# A minibinder against a RusA family endodeoxyribonuclease

The starting design is a 72-residue minibinder that lays two helices, a strand and nearby loops against a mostly helical surface of its target, a RusA family crossover junction endodeoxyribonuclease from the Terrabacteria group. All structures and outcomes here are computed predictions, untested by experiment.

Target sequence: MSVSFRVGFVHGLQRHRMTRGGHAYDTERNVVDKSEIAACYRNACHASPRSRPTCAPRRVPVAVDVYIQRPLPMSRPKRCDGEDDTYKPDADNVAKLVLDALSGVAYEDDAQVVRVCVTKARRRRGVDEHMTVTIRRPDWGDR

Starting binder sequence: QRVYLALRSRRSGKPRVLLPIPALEARLRSDPDFVERLEKDGGYTDVRLLDDAEVERFARENGLDLAEIRRQ

Computed backbone of the complex, before any changes:
């Protein structure tokens, strides 16, 4: 059983901020981005009305796939359509944001995530920036 | 009375409305400068809080699915 959803931005997790007193706090963008990712997941769960919990119970293994699509910027010649996406944000940093956003939402504990796959797709003219996130049970292929 | 957060991506220009999760609600209540900093440094513009009537008008004006927004 899997749930897939689209998120209309591609961001990585920002480093925390510090108060004047030296205490760490999460950035405003991180808080908003996590809220939006969680909302997209919940909406996708509602669109697939199955009688199962949206949050995987403790110790239930989860696999997460993140497929990142960004447009070829208008500043690039059209012949570059389909070029590799070797630009920031880093794939692992995007994954950190997604995994953090879904903790307590799609699964109780990050330890339940046994596989993460992140793909930065080749950039294409005329598409909107987005990522497609899939939450699923792992498939080991040996049973 | 629900409170919604409306915002627009600076990069794409895409409008979005979300029903804040508890962590975001807590920050909105405890940090009076949150919206200002989000606009300054967070990559969003046109950030404001909407009530139920405002979100209905905003969704209509921007072609957003109101039912999806409220289902969060």

At the centre, target Val32 is surrounded by binder Phe34 and Leu38, from helix 2, and by the loop residue Tyr44. Binder Ile21 and Leu24 extend this nonpolar patch over target Val31 and Ser35. Salt bridges lie around it: binder Arg27 and Arg37 pair with target Glu28, binder Arg16 with target Glu36, binder Arg11 with target Glu129, and binder Asp41 with target Arg17. Each step mutates the working design, meaning the best so far, and is compared with it.

## The outer loop and the face around target Val32

Step 1 makes R11A, and predicted affinity is about the same. Binder Arg11 reaches from a loop to target Glu129, whereas alanine makes no steady contact. That salt bridge seems to contribute little, as is common for ion pairs at the edge of an interface. The mutation is not carried forward.

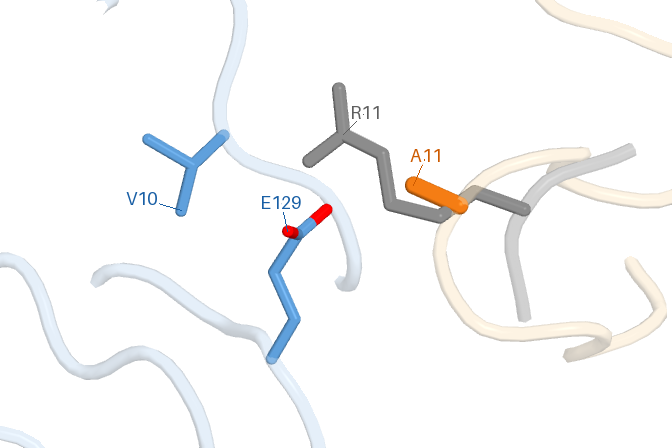
R11A near target Val10 and Glu129, with the old side chain in gray, the new one in orange and target residues in blue. Dashes in these pictures mark polar contacts in a single prediction; some don't hold up in repeat predictions, and the text doesn't count them.

Step 2 combines I21V and F34W, and scores below the working design. Binder Ile21, in a loop, rests against target Ser35 and shares a backbone hydrogen bond with it, while binder Phe34 covers target Glu28 and Val32. The variant cannot be placed confidently, so its contacts are unknown. Valine may leave a gap, or tryptophan may crowd the target helix; the pair does not tell us which.

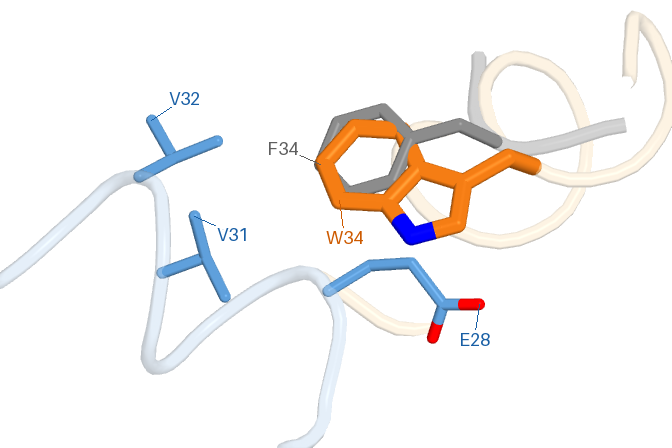
F34W beside target Glu28, Val31 and Val32.

With R11V and R37M, step 3 is expected to give a weaker binder. The original arginines pair with target Glu129 and Glu28, respectively, and neither replacement is charged. No reliable pose emerges. Since losing binder Arg11 is tolerated in step 1, suspicion falls on losing Arg37 from helix 2, although valine could bring its own problem to the loop.

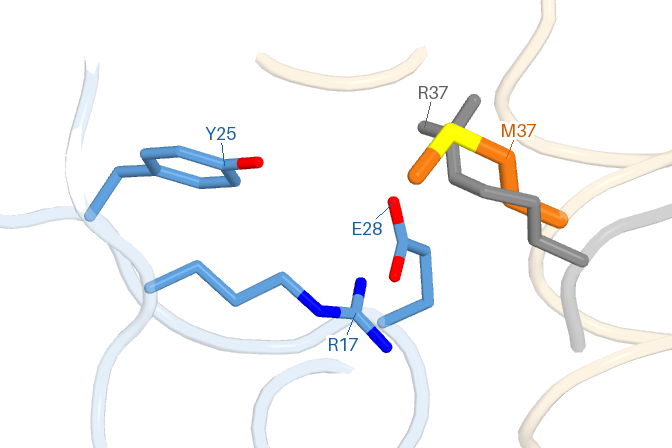
R37M with target Arg17, Tyr25 and Glu28.

Step 4, Y44R, is predicted to be damaging. Binder Tyr44 lies against target Val32 and hydrogen-bonds to target Asp33. Arginine might look a natural partner for that aspartate, yet the variant has no well-defined placement. A flexible, charged chain is probably a poor substitute for an aromatic ring beside the valine.

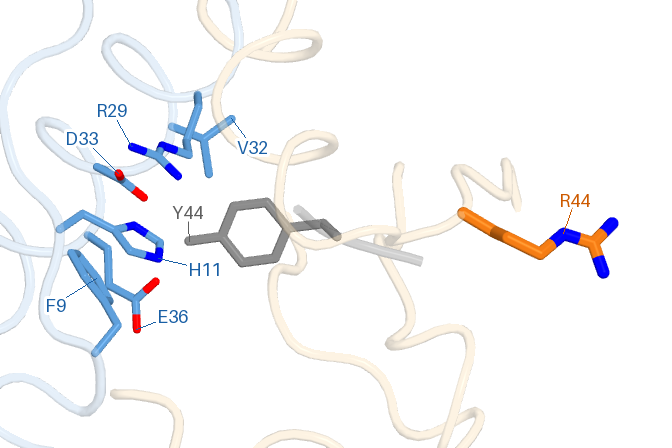
Y44R, with the variant laid onto the earlier design's pose, among target Phe9, His11, Arg29, Val32, Asp33 and Glu36.

In step 5, R16Q and L24I together lower predicted affinity. Binder Arg16, on strand 2, forms a salt bridge with target Glu36, and binder Leu24, on helix 1, touches target Val31 and Ser35. Glutamine gives up the charge, while isoleucine branches closer to the backbone and suits a helix less well. Either could matter, and the modelled complex is too uncertain to show new contacts.

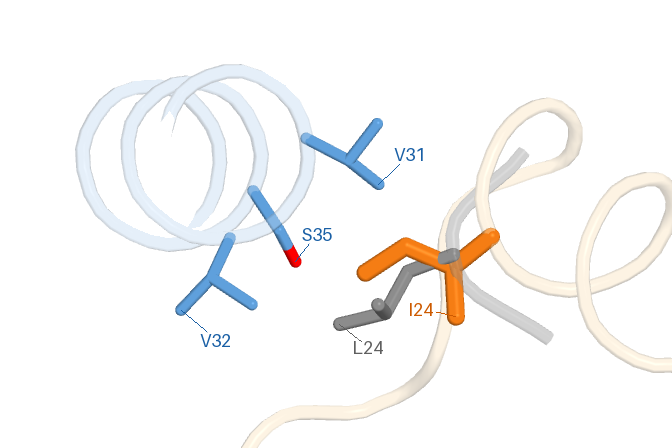
L24I next to target Val31, Val32 and Ser35.

Step 6 makes F34Y alone and scores below the working design. Only a hydroxyl is added to the ring that covers target Glu28 and Val32, but the binder no longer docks with confidence. The site may lack room for that group, or a partner to repay the cost of burying it. A snug fit around phenylalanine would also agree with the tryptophan variant in step 2.

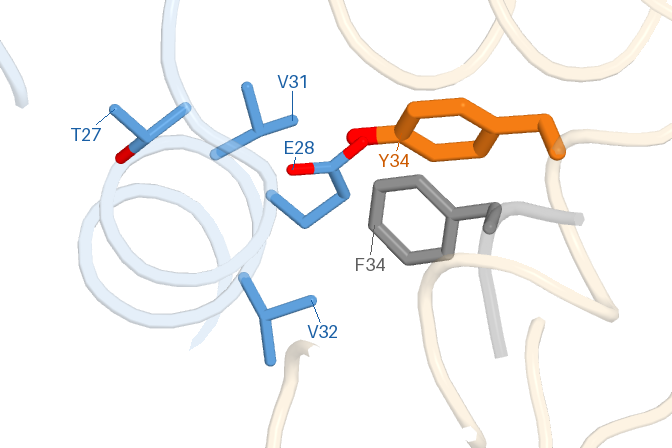
F34Y with target Thr27, Glu28, Val31 and Val32.

## Along the target helix, from Glu28 to His46

Step 7 pairs R16Y with Y44H and is predicted to be tolerated, scoring about level with the working design. Binder Tyr16 stays against target Glu36, replacing the salt bridge with a hydrogen bond. Binder His44 only grazes target Val32 and Glu36 and lacks tyrosine's bond to Asp33. Elsewhere, binder Leu24 trades target Ser35 for Val32, binder Arg71 gains a backbone hydrogen bond with target His46, and binder Asp41 loses target Arg17. Gains and losses may cancel, or both substitutions may be mild. Neither is kept.

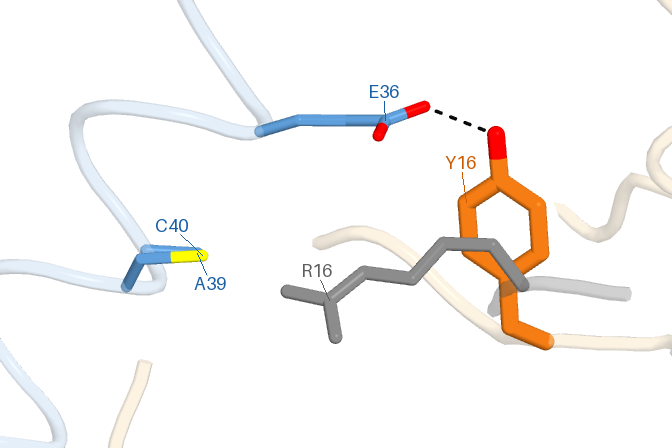
R16Y beside target Glu36, Ala39 and Cys40.

For L38N with R71Y, in step 8, predicted affinity is lower. Binder Leu38 sits against target Glu28 and Val32, whereas binder Arg71, on helix 4, only brushes target Asn43 and His46. Putting a polar amide into the central nonpolar patch seems the likelier cost, but the mutations are not separated and there is no trustworthy pose to inspect.

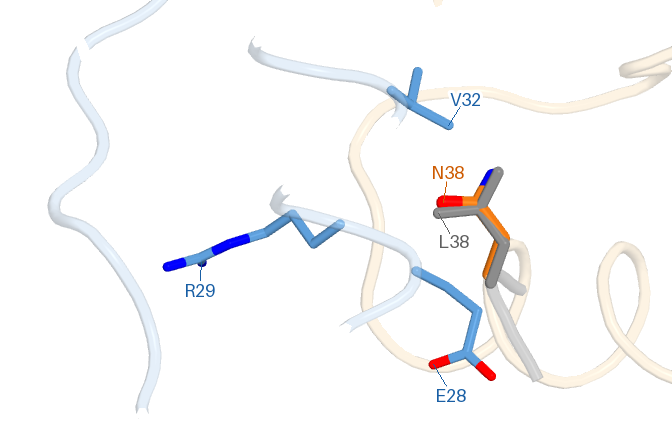
L38N near target Glu28, Arg29 and Val32.

Step 9 brings together L24I and F34R, and the result is expected to be a much weaker binder. Between them, the original residues cover target Glu28, Val31, Val32 and Ser35; where their replacements lie is unresolved. The drop exceeds that of step 5, which also contains L24I. This suggests, without isolating it, that exchanging the binder's phenyl ring for a charge beside the target valines is especially costly.

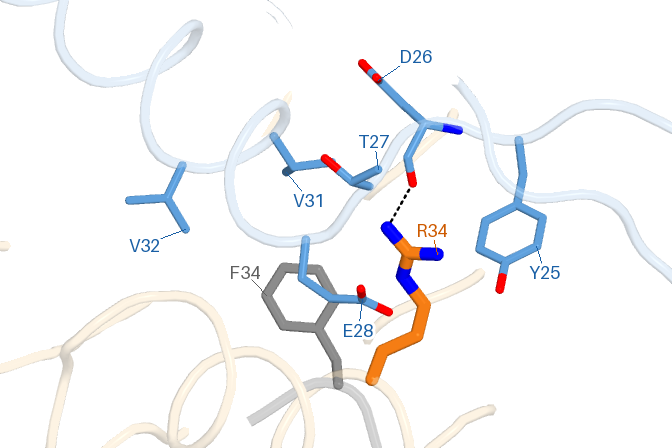
F34R among target Tyr25, Asp26, Thr27, Glu28, Val31 and Val32.

In step 10, R27N with R71M scores below the working design. From helix 1, binder Arg27 leans on target Tyr25, hydrogen-bonds to the backbone of Asp26 and pairs with Glu28. Asparagine is neutral and probably too short to do all this. Binder Arg71 has far less contact to lose, though with no dependable model of the complex, a cost from methionine cannot be excluded.

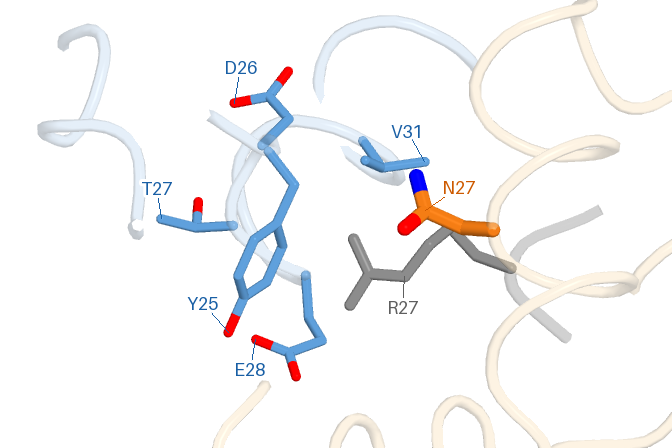
R27N with target Tyr25, Asp26, Thr27, Glu28 and Val31.

Step 11 introduces L7P and Y44F, a pair predicted to be damaging. Binder Leu7 hardly reaches target Val32, but it lies in strand 1, where proline would remove a backbone hydrogen-bond donor and could disturb the fold. Phenylalanine keeps the ring of binder Tyr44 but lacks the hydroxyl for target Asp33. The variant's placement is uncertain, and the loss cannot be assigned to either mutation.

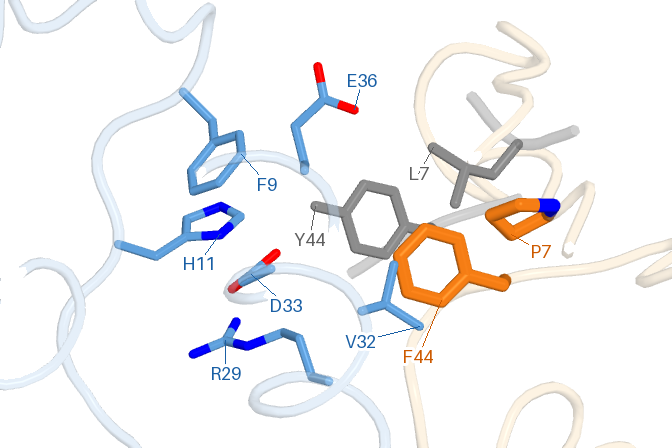
Y44F and L7P with target Phe9, His11, Arg29, Val32, Asp33 and Glu36.

## The binder's loops and helices 2 and 3

Step 12 combines R11A with L19V, and predicted affinity is much higher. Binder Ala11 now rests against target Glu129 in place of the salt bridge, while binder Val19, also in a loop, skims target Ser35 just as leucine does. Farther away, binder Leu38 and Asp41 gain contact with target Arg29, and Asp41 exchanges its salt bridge to target Arg17 for a hydrogen bond to target Gln14. Binder Leu24 loses target Ser35.

Because R11A alone changes little, the gain appears to need L19V, either by itself or in combination. The shorter, beta-branched valine may alter how the binder seats itself, but the local contacts do not explain so large an effect. Both mutations enter the working design.

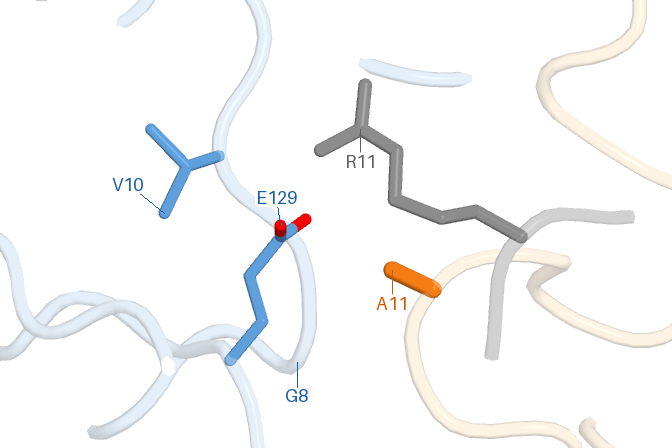
R11A near target Gly8, Val10 and Glu129.

Step 13, R37Y, scores far below this new working design. Binder Arg37 lies along target Glu28 and forms a salt bridge with it, but is also close to the like charge of target Arg17. Tyrosine removes both attraction and repulsion, and no convincing pose remains. Taken with the methionine variant in step 3, this suggests that pairing with the glutamate is worth more than relieving the repulsion.

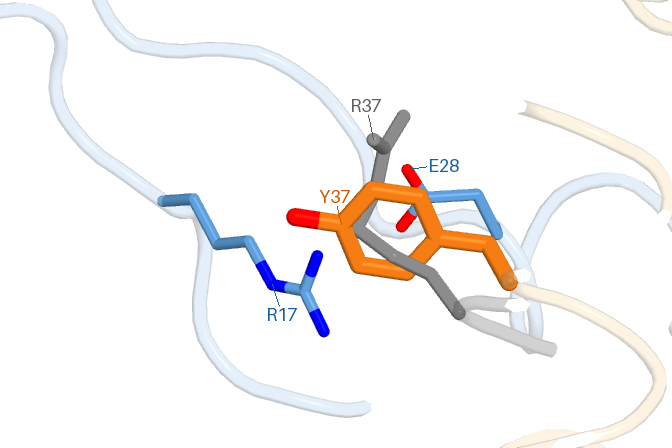
R37Y beside target Arg17 and Glu28.

V55A, in step 14, is predicted to be strongly damaging. Neither valine nor alanine at this position in binder helix 3 makes steady contact with the target, yet the interface shifts. Binder Asp41 leaves target Gln14 and Arg29 and returns to Arg17, while binder Arg37 is no longer near that arginine. Binder Arg16 and Leu24 pick up target Phe9 and Val32, respectively. The effect is presumably indirect, perhaps through internal packing that holds helix 2 in place.

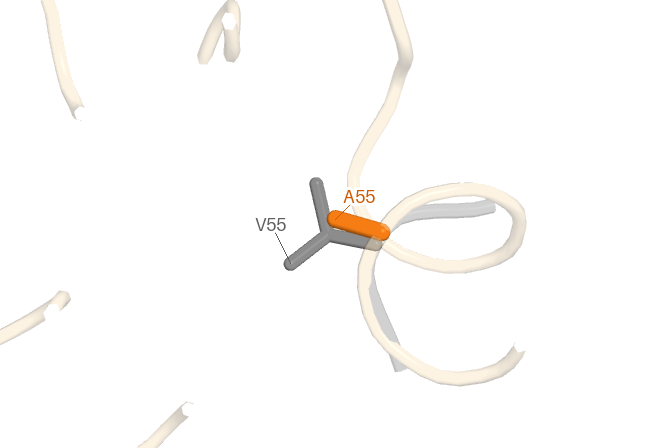
V55A, with the old binder laid onto the new pose and no target residue close enough to be drawn.

Step 15 makes Y44I, and predicted affinity is much lower. Isoleucine keeps neither tyrosine's contact with target Val32 nor its hydrogen bond to Asp33. Binder Leu38 and Asp41 also lose target Arg29, and Asp41 loses target Gln14. New contacts from binder Leu24 to target Val32 and from binder Arg71 to target His46 evidently do not compensate. Hydrophobicity alone seems insufficient here. A flat ring bearing a polar group would fit the results, since histidine is the only replacement found in a tolerated variant.

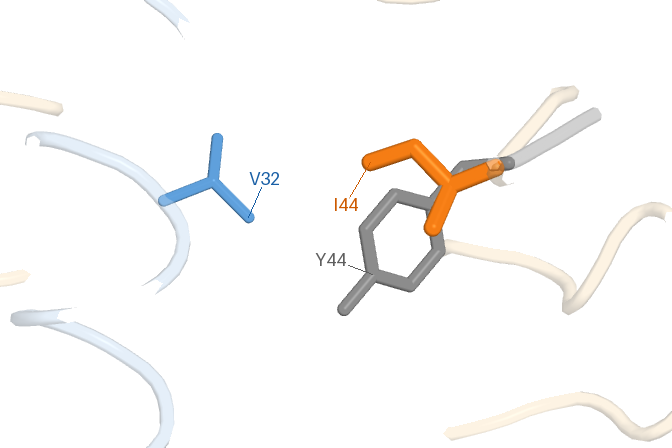
Y44I near target Val32, with the old binder laid onto the new pose.

## Binder strand 2 and helix 2, opposite the target glutamates

Step 16, L18N, is predicted to be advantageous. On strand 2, binder Leu18 lies against target Ser35 and Glu36; asparagine instead hydrogen-bonds to Glu36 and touches Ala39. An amide plausibly suits this polar surface better, because it gives the carboxylate a partner that leucine cannot supply. Nearby, binder Leu7 meets target Glu36, binder Val19 gains a backbone hydrogen bond with target Arg42, and binder Ile21 reaches target Lys34. At the binder's C-terminal end, Glu68 loses a hydrogen bond to target Asn43, and Arg71 and Gln72 ease away from target His46 and Ala39. L18N joins the working design.

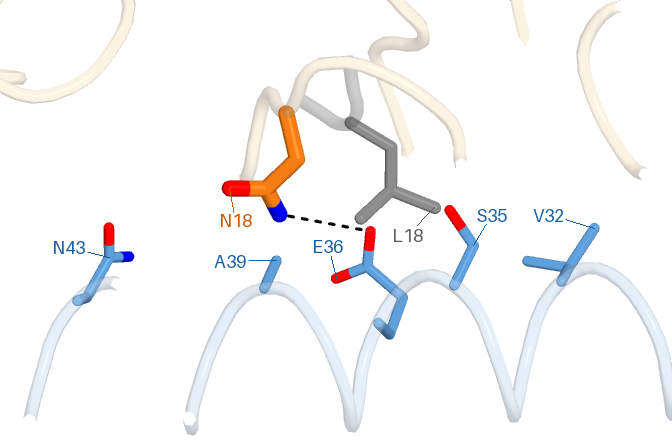
L18N among target Val32, Ser35, Glu36, Ala39 and Asn43.

With R37Y and R71L, step 17 is expected to yield a far weaker binder. Tyrosine again removes the charge that pairs binder Arg37 with target Glu28, while binder Arg71 has only a glancing contact with target His46 to give up. The variant cannot be positioned reliably. R37Y alone causes a large drop in step 13, so it could account for this one, and R71L offers no evident rescue.

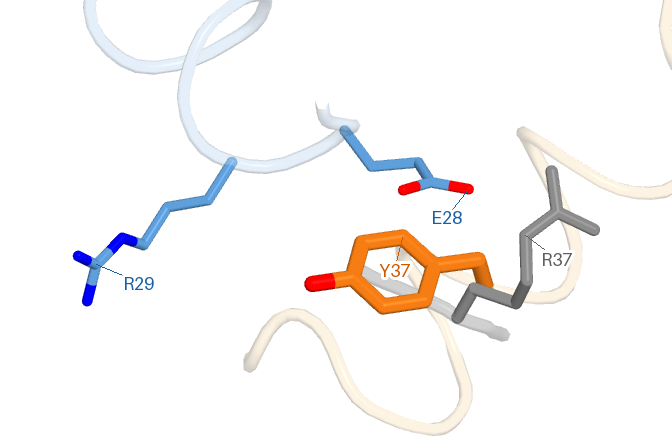
R37Y with target Glu28 and Arg29.

Step 18 pairs R16F with L38M and scores far below the working design. Binder Phe16 touches target Gly8 and has no counterpart to arginine's salt bridge with Glu36. Binder Met38 keeps leucine's target neighbours, Glu28, Arg29 and Val32. Binder Asn18 gains a hydrogen bond to target Asn43 and binder Tyr44 meets target Phe9, but binder Ala11, Ile21 and Arg27 lose their respective contacts with target Phe9, Lys34 and Asp26. Removing a polar partner of target Glu36 is the more visible explanation, although flexible methionine could also fit less well. Neither mutation is kept.

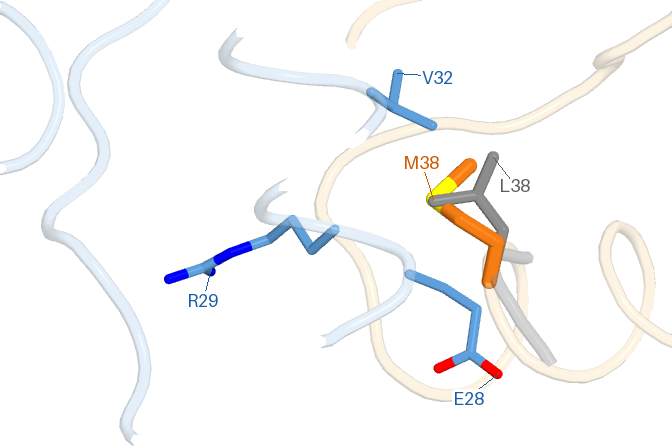
L38M beside target Glu28, Arg29 and Val32.

## The whole interface

The best design overall comes from step 16. It carries R11A, L18N and L19V, its predicted affinity is much higher than that of the start, and its interface is modelled with confidence.

Final binder sequence: QRVYLALRSRASGKPRVNVPIPALEARLRSDPDFVERLEKDGGYTDVRLLDDAEVERFARENGLDLAEIRRQ

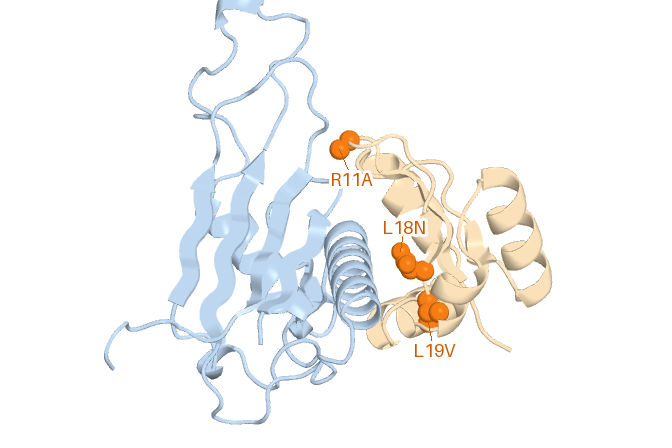
The whole final complex, with the target in pale blue, the binder in pale orange and the side chains that differ from the start as orange spheres.

The predictions favor a closely fitted nonpolar patch over target Val31 and Val32, built from binder Leu24, Phe34 and Leu38 and completed by Tyr44, whose hydroxyl reaches target Asp33. Single mutations support phenylalanine at 34 and tyrosine at 44; the evidence for the leucines comes only from paired changes.

Around that patch, they favor polar partners for the target's glutamates: long, positive side chains at binder positions 27 and 37 for Glu28, and asparagine at 18 with arginine at 16 for Glu36. A hydrogen-bonding tyrosine at 16 is tolerated in one pairing. In the binder's loops, alanine at 11 together with valine at 19 is favored, and the salt bridge to target Glu129 appears dispensable.

The changes to avoid, on these predictions, are extra bulk or polarity at binder position 34, a nonaromatic residue at 44 and loss of the charge at 37. Proline in strand 1 is suspect too. Binder Val55 is best retained, since trimming it to alanine sharply lowers predicted affinity even though it makes no steady contact with the target.